# Nanobody design against an acyl carrier protein

The target is an acyl carrier protein from unclassified Sorangiineae, with this sequence: MITRDDILRLFIAAEIHVTGSELDDHAPLAQQGLDSLDMANLLFQLEQSYQFSISPTEASRLRTLQDMIDCASARTAGRAANAR

The binder, a nanobody numbered sequentially along its chain, starts as: EVQLQASGGGLVQAGGSLRLSCAASGSFYGDYRMAWYRQSPGKERELVAKSGSRGIIYADSVKGRFTISNDAAKNTVDLQMNSLKPEDTAVYYCNALYLRLSGGREVPASVWGQGTQVTVSS

Computed backbone of the complex, before any changes:
Amino acid sequence: MITRDDILRLFIAAEIHVTGSELDDHAPLAQQGLDSLDMANLLFQLEQSYQFSISPTEASRLRTLQDMIDCASARTAGRAANAR
Amino acid sequence: EVQLQASGGGLVQAGGSLRLSCAASGSFYGDYRMAWYRQSPGKERELVAKSGSRGIIYADSVKGRFTISNDAAKNTVDLQMNSLKPEDTAVYYCNALYLRLSGGREVPASVWGQGTQVTVSS
Repeated sequence: MITRDDILRLFIAAEIHVTGSELDDHAPLAQQGLDSLDMANLLFQLEQSYQFSISPTEASRLRTLQDMIDCASARTAGRAANAR
Repeated sequence: EVQLQASGGGLVQAGGSLRLSCAASGSFYGDYRMAWYRQSPGKERELVAKSGSRGIIYADSVKGRFTISNDAAKNTVDLQMNSLKPEDTAVYYCNALYLRLSGGREVPASVWGQGTQVTVSS
């Protein structure tokens, strides 16, 4: 399971200096101090860390911290679902 | 297609000052950030200063002595280096982090300028 803290570690890799205690998990990150370069870098870090690709359609829907958590959890769970 | 050119290096005595400039040629698609790095012989390249939307970051070894600044009229980012020490001797590189389109999506990319030598004599 991918946690909130797991995603917040990607902020460090993307050099985004916003602390988790200041974030509303359900509000758009773009309204909480991230610009388009921050968002692009965060999605890139997500793909590298969890080894999946984000389509342009998926990228347009990944706007909040909770969206990132849900995406990573679903993609890693689906990839490992039949491996037991 | 974006190119960076660093200039302003040279030889200076300890305690002296230099100002480095990095000029961007070409166009950045959207948001971008610029930074200065340096590399001494036998060492890895290290961050000196980074200018970003969330503020400026300096390496601890240069805080209080170096200042990064933009000149929007010239499309440059400058590094003012004061109170120079022999350990500041290095090749200084500027870097830009920017956006490009790949596969219908914006992705991060970077470009490096040619280095400019700074030598601080004791």

All structures and binding effects here are computed estimates that experiments would have to confirm.

Step 1. Glu106Tyr, in CDR3, is predicted to improve binding. The glutamate only grazes target Ser36 and Ala40, and the tyrosine only Ala40. Elsewhere, binder Asp31 gains a backbone hydrogen bond to target Ser36, while binder Arg105 loses its packing against target Ala59. Removing a negative charge near an acidic target may help, though the local contacts do not settle the cause. Tyr106 enters the working design.

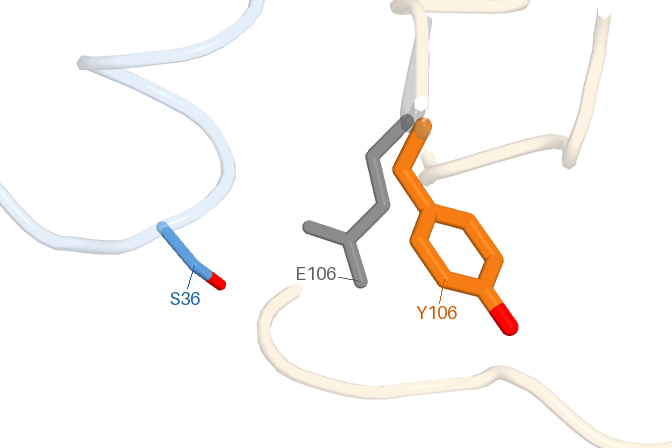
Glu106Tyr near target Ser36, with the old side chain in gray, the new one in orange and target residues in blue. Here and below, any dashes link polar atoms that lie close in one sampled model; the description keeps to bonds found in a majority of the models.

Step 2. Tyr32Met, in CDR1, gives a far poorer predicted binder. The tyrosine makes only marginal contact with target Leu37, yet the methionine variant cannot be placed reliably on the target. So small a contact does not explain the loss; the ring may instead support the loop between the binder's contact residues Asp31 and Arg33. Tyr32 stays.

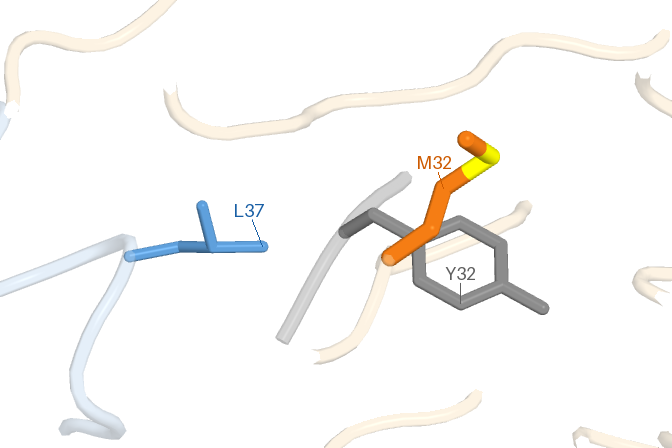
Tyr32Met beside target Leu37.

Step 3. Ile57Arg, in CDR2, is predicted to be tolerated, with binding about the same. The isoleucine brushes target His17, and the arginine finds no consistent partner. Added positive charge seems to offer little when it has no acidic group to pair with. The working design keeps Ile57.

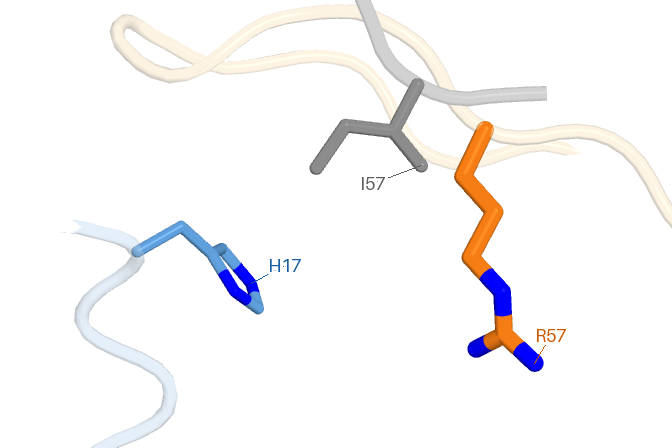
Ile57Arg near target His17.

Step 4. Arg33Leu, in CDR1, is predicted to be severely damaging. The arginine forms salt bridges with target Asp35 and Asp38 and rests against Leu37, whereas the leucine variant has no dependable modelled position. Leucine could offer a nonpolar surface to Leu37 but cannot pair with the aspartates, which suggests that charge is central here. Arg33 is retained.

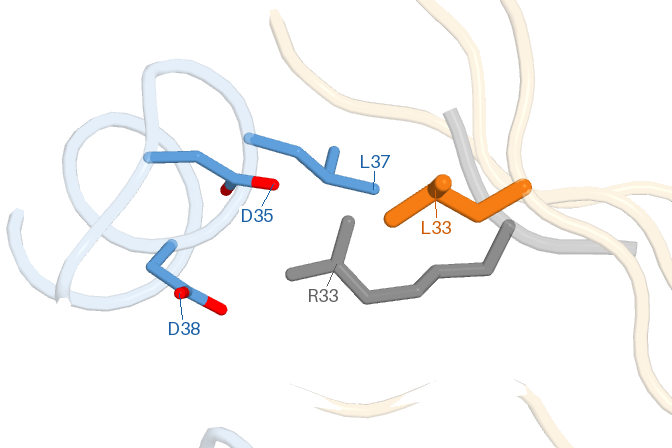
Arg33Leu, laid onto the earlier design's pose, with target Asp35, Leu37 and Asp38.

Step 5. With Asp31Leu, in CDR1, predicted binding is greatly reduced. The aspartate lies against target Asp35, an apparent charge conflict, but it also hydrogen-bonds to both the side chain and the backbone of target Ser36. With leucine, the arrangement of the complex becomes uncertain. The polar bonds probably outweigh the repulsion, and Asp31 remains.

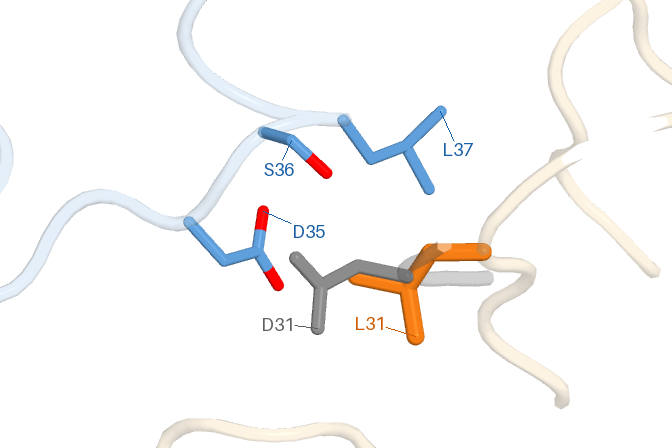
Asp31Leu with target Asp35, Ser36 and Leu37.

Step 6. Gly104Glu, in CDR3, is computed to be unfavorable. Both residues merely skim target Pro56, so the contacts do not account for the difference. Glutamate may restrict a turn that needs glycine's flexibility, or its charge may suit this acidic target poorly. Gly104 is kept.

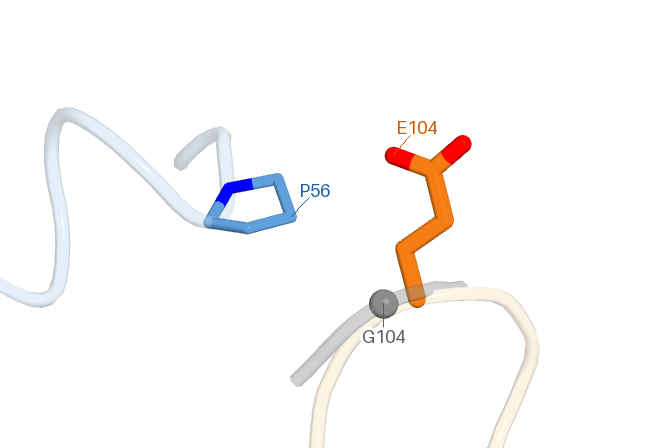
Gly104Glu next to target Pro56.

Step 7. Tyr98Arg, in CDR3, is predicted to impair binding sharply. The tyrosine has only a faint contact with target Leu37, but no reliable complex emerges with arginine. As with binder Tyr32, the ring may matter more for the nanobody's own shape than for direct contact. Tyr98 stays in place.

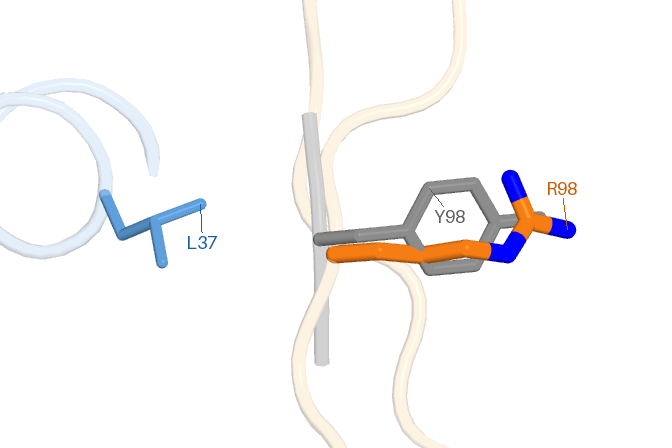
Tyr98Arg near target Leu37.

Step 8. Lys50Ala, in CDR2, yields a poorer predicted binder. The lysine forms a salt bridge with Glu15 on a target loop, while the short, uncharged alanine makes no lasting contact. The lost charge pair is the likely cause, although the penalty is smaller than that for replacing binder Arg33. The working design retains Lys50.

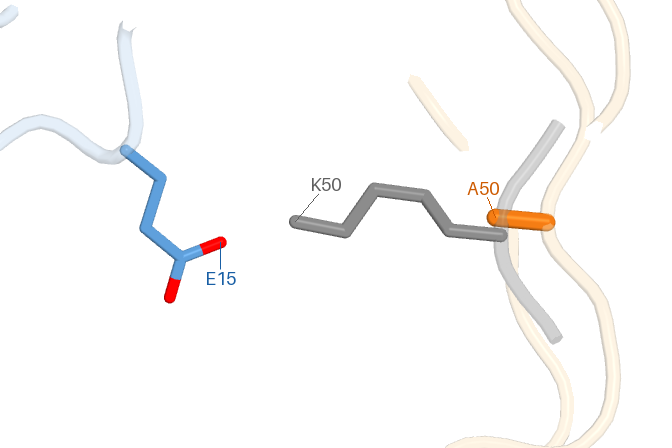
Lys50Ala opposite target Glu15.

Step 9. Gly103Pro, in CDR3, is computed to be highly unfavorable. The glycine lightly brushes target Pro56, and the proline has no persistent contact. That difference seems too small to explain the result. Proline restricts the backbone and may distort the loop that presents binder Arg105 to target Glu47, Ile54 and Pro56. Gly103 remains.

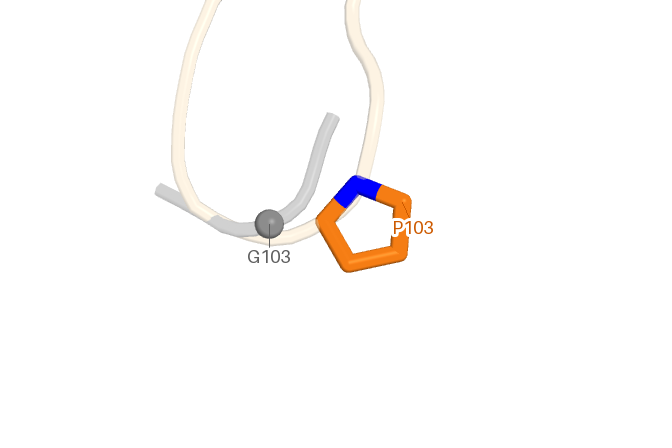
Gly103Pro, with no target residue close enough to be drawn.

Step 10. Predicted binding is much reduced by Pro108Ile, in CDR3. The proline sits against Ala40, Asn41 and Phe44 on a target helix, and the isoleucine variant has no trustworthy placement. Both residues are nonpolar, so proline's compact ring and rigid backbone are probably what suit this surface. Pro108 is kept.

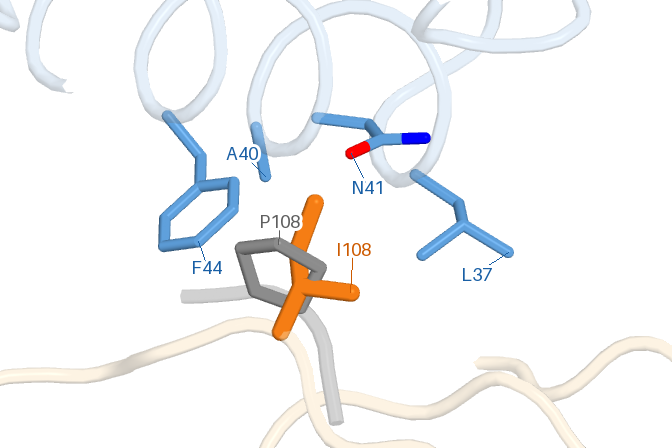
Pro108Ile, superimposed on the earlier design's pose, with target Leu37, Ala40, Asn41 and Phe44.

Step 11. Asp31Gly, in CDR1, is predicted to be very damaging. Glycine removes the like charge beside target Asp35, but also the side chain that hydrogen-bonds to target Ser36, and the binder's position becomes uncertain. Since leucine and glycine both fare badly, the likely shared cause is loss of the polar group rather than crowding. Asp31 stays.

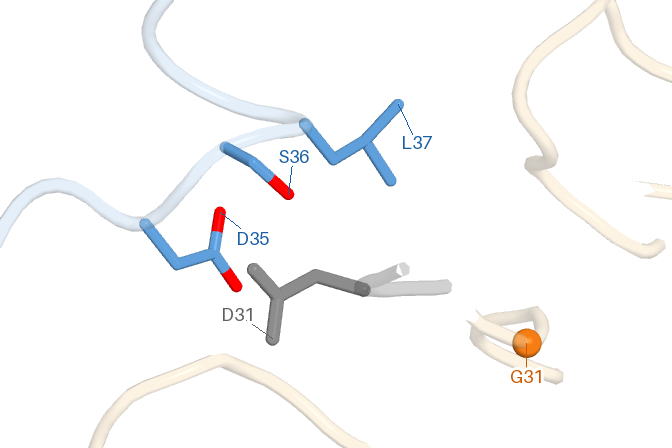
Asp31Gly, laid onto the earlier design's pose, with target Asp35, Ser36 and Leu37.

Step 12. Arg54Tyr, in CDR2, makes a better predicted binder. The arginine forms a salt bridge with target Asp38, hydrogen-bonds to the Glu15 backbone and leans on His17. The tyrosine instead lies against target Ile16, His17 and Asp38, with hydrogen bonds to Asp38 and the His17 backbone. Broader packing with continued polar bonding appears to repay the lost salt bridge, perhaps because binder Arg33 already pairs with Asp38. Tyr54 joins Tyr106 in the working design.

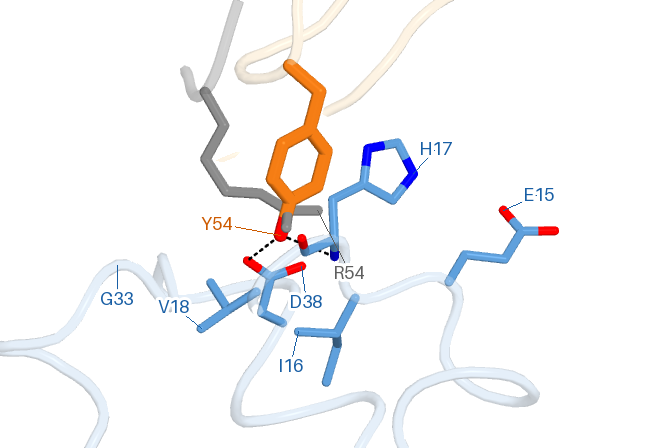
Arg54Tyr among target Glu15, Ile16, His17, Val18, Gly33 and Asp38.

Step 13. Leu99Ile, in CDR3, is predicted to impair binding severely. The leucine fits against target Ser36 and Leu37, whereas the isoleucine variant cannot be positioned with confidence. These side chains are isomers, but isoleucine branches nearer the backbone, so the site seems to depend on shape as well as hydrophobicity. Leu99 is retained.

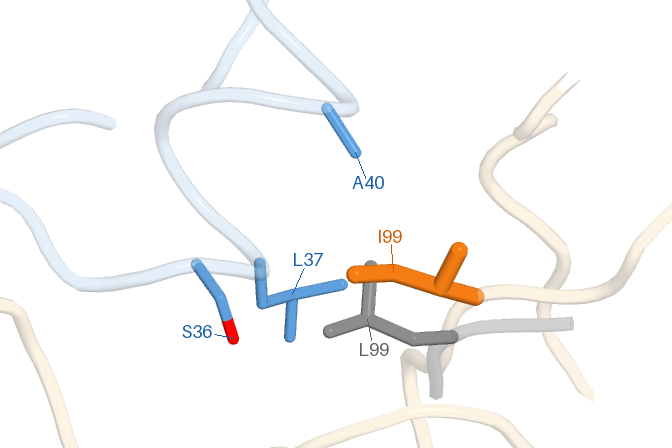
Leu99Ile with target Ser36, Leu37 and Ala40.

Step 14. Pro108Val, in CDR3, produces a much poorer predicted binder. Valine keeps proline's contacts with target Ala40 and Asn41 and adds Leu37, but loses Phe44. Together with the isoleucine result, this suggests that a branched nonpolar side chain cannot reproduce the ring's fit or its hold on the loop. Pro108 remains.

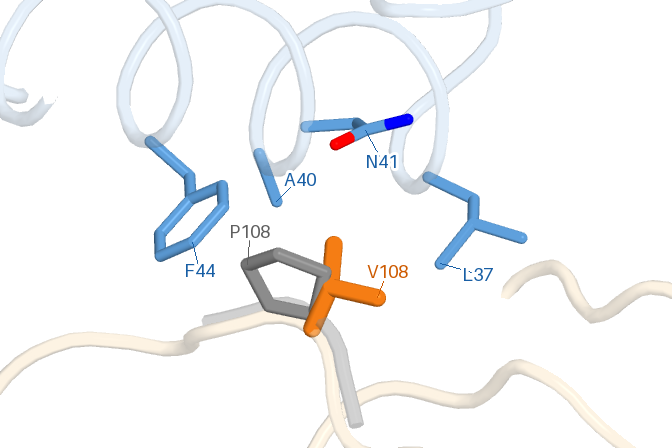
Pro108Val against target Leu37, Ala40, Asn41 and Phe44.

Step 15. Gly104Glu, now made in the design carrying Tyr54, is again computed to be unfavorable. This time the glutamate presses against target Pro56, which glycine only skims. Closer contact evidently does not ensure a gain, and a cost in loop geometry or charge remains plausible. The working design keeps Gly104.

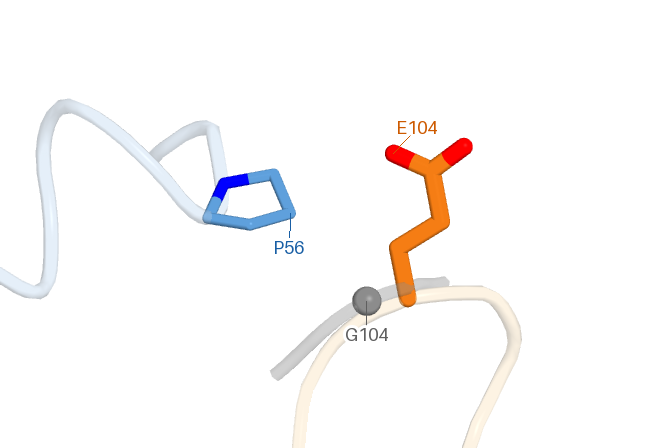
Gly104Glu alongside target Pro56.

Step 16. Leu97Gln, in CDR3, is predicted to be advantageous. The leucine grazes target Leu37, and the glutamine lightly contacts both Leu37 and Glu15. A neutral polar amide may suit the edge of this charged region better than a hydrocarbon, but such weak contacts leave the reason open. Gln97 is carried forward.

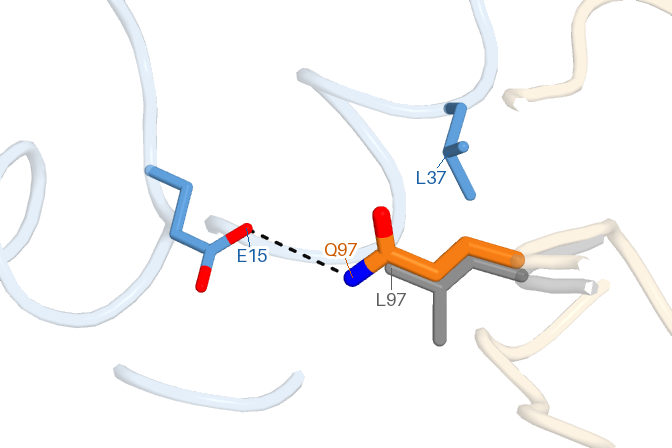
Leu97Gln near target Glu15 and Leu37.

The best design overall carries Arg54Tyr/Leu97Gln/Glu106Tyr. It is a far better predicted binder than the starting nanobody, and its interface is modelled with confidence.

Final sequence: EVQLQASGGGLVQAGGSLRLSCAASGSFYGDYRMAWYRQSPGKERELVAKSGSYGIIYADSVKGRFTISNDAAKNTVDLQMNSLKPEDTAVYYCNAQYLRLSGGRYVPASVWGQGTQVTVSS

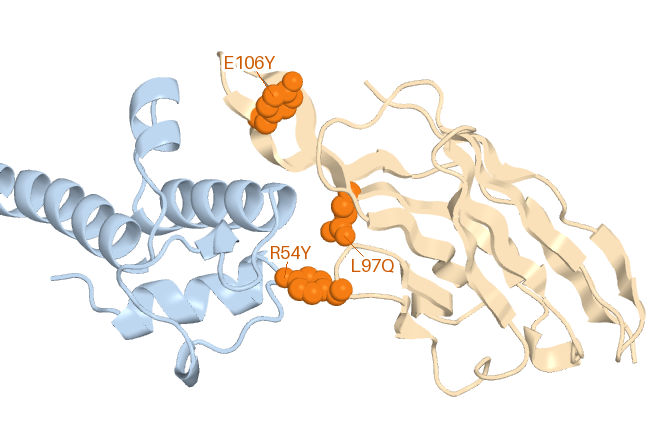
The whole final complex, with the target in pale blue, the binder in pale orange and the side chains that differ from the start as orange spheres.

For this target, the predictions favor a binder that combines polar bonds with closely fitted nonpolar side chains around target Asp35 to Asp38. The acidic groups call for well-placed positive charges: binder Arg33 for target Asp35 and Asp38, and binder Lys50 for target Glu15. Binder Asp31 supplies hydrogen bonds to target Ser36, and binder Tyr54 offers an aromatic ring and hydrogen bonding to target His17 and Asp38. The helical surface from target Ser36 to Phe44 prefers the particular shapes of binder Leu99 and Pro108. Binder Ser53, bonded to target Asp35, and Arg105, paired with target Glu47, also belong to the modelled interface, though neither is tested by replacement.

At the binder's margins, the predictions favor glutamine at 97 and tyrosine at 106, along with keeping Tyr32, Tyr98, Gly103 and Gly104 despite their slight contacts. They argue against stripping the charged or polar groups from positions 31, 33 and 50, putting side chains that branch near the backbone at 99 or 108, and introducing proline at 103 or glutamate at 104.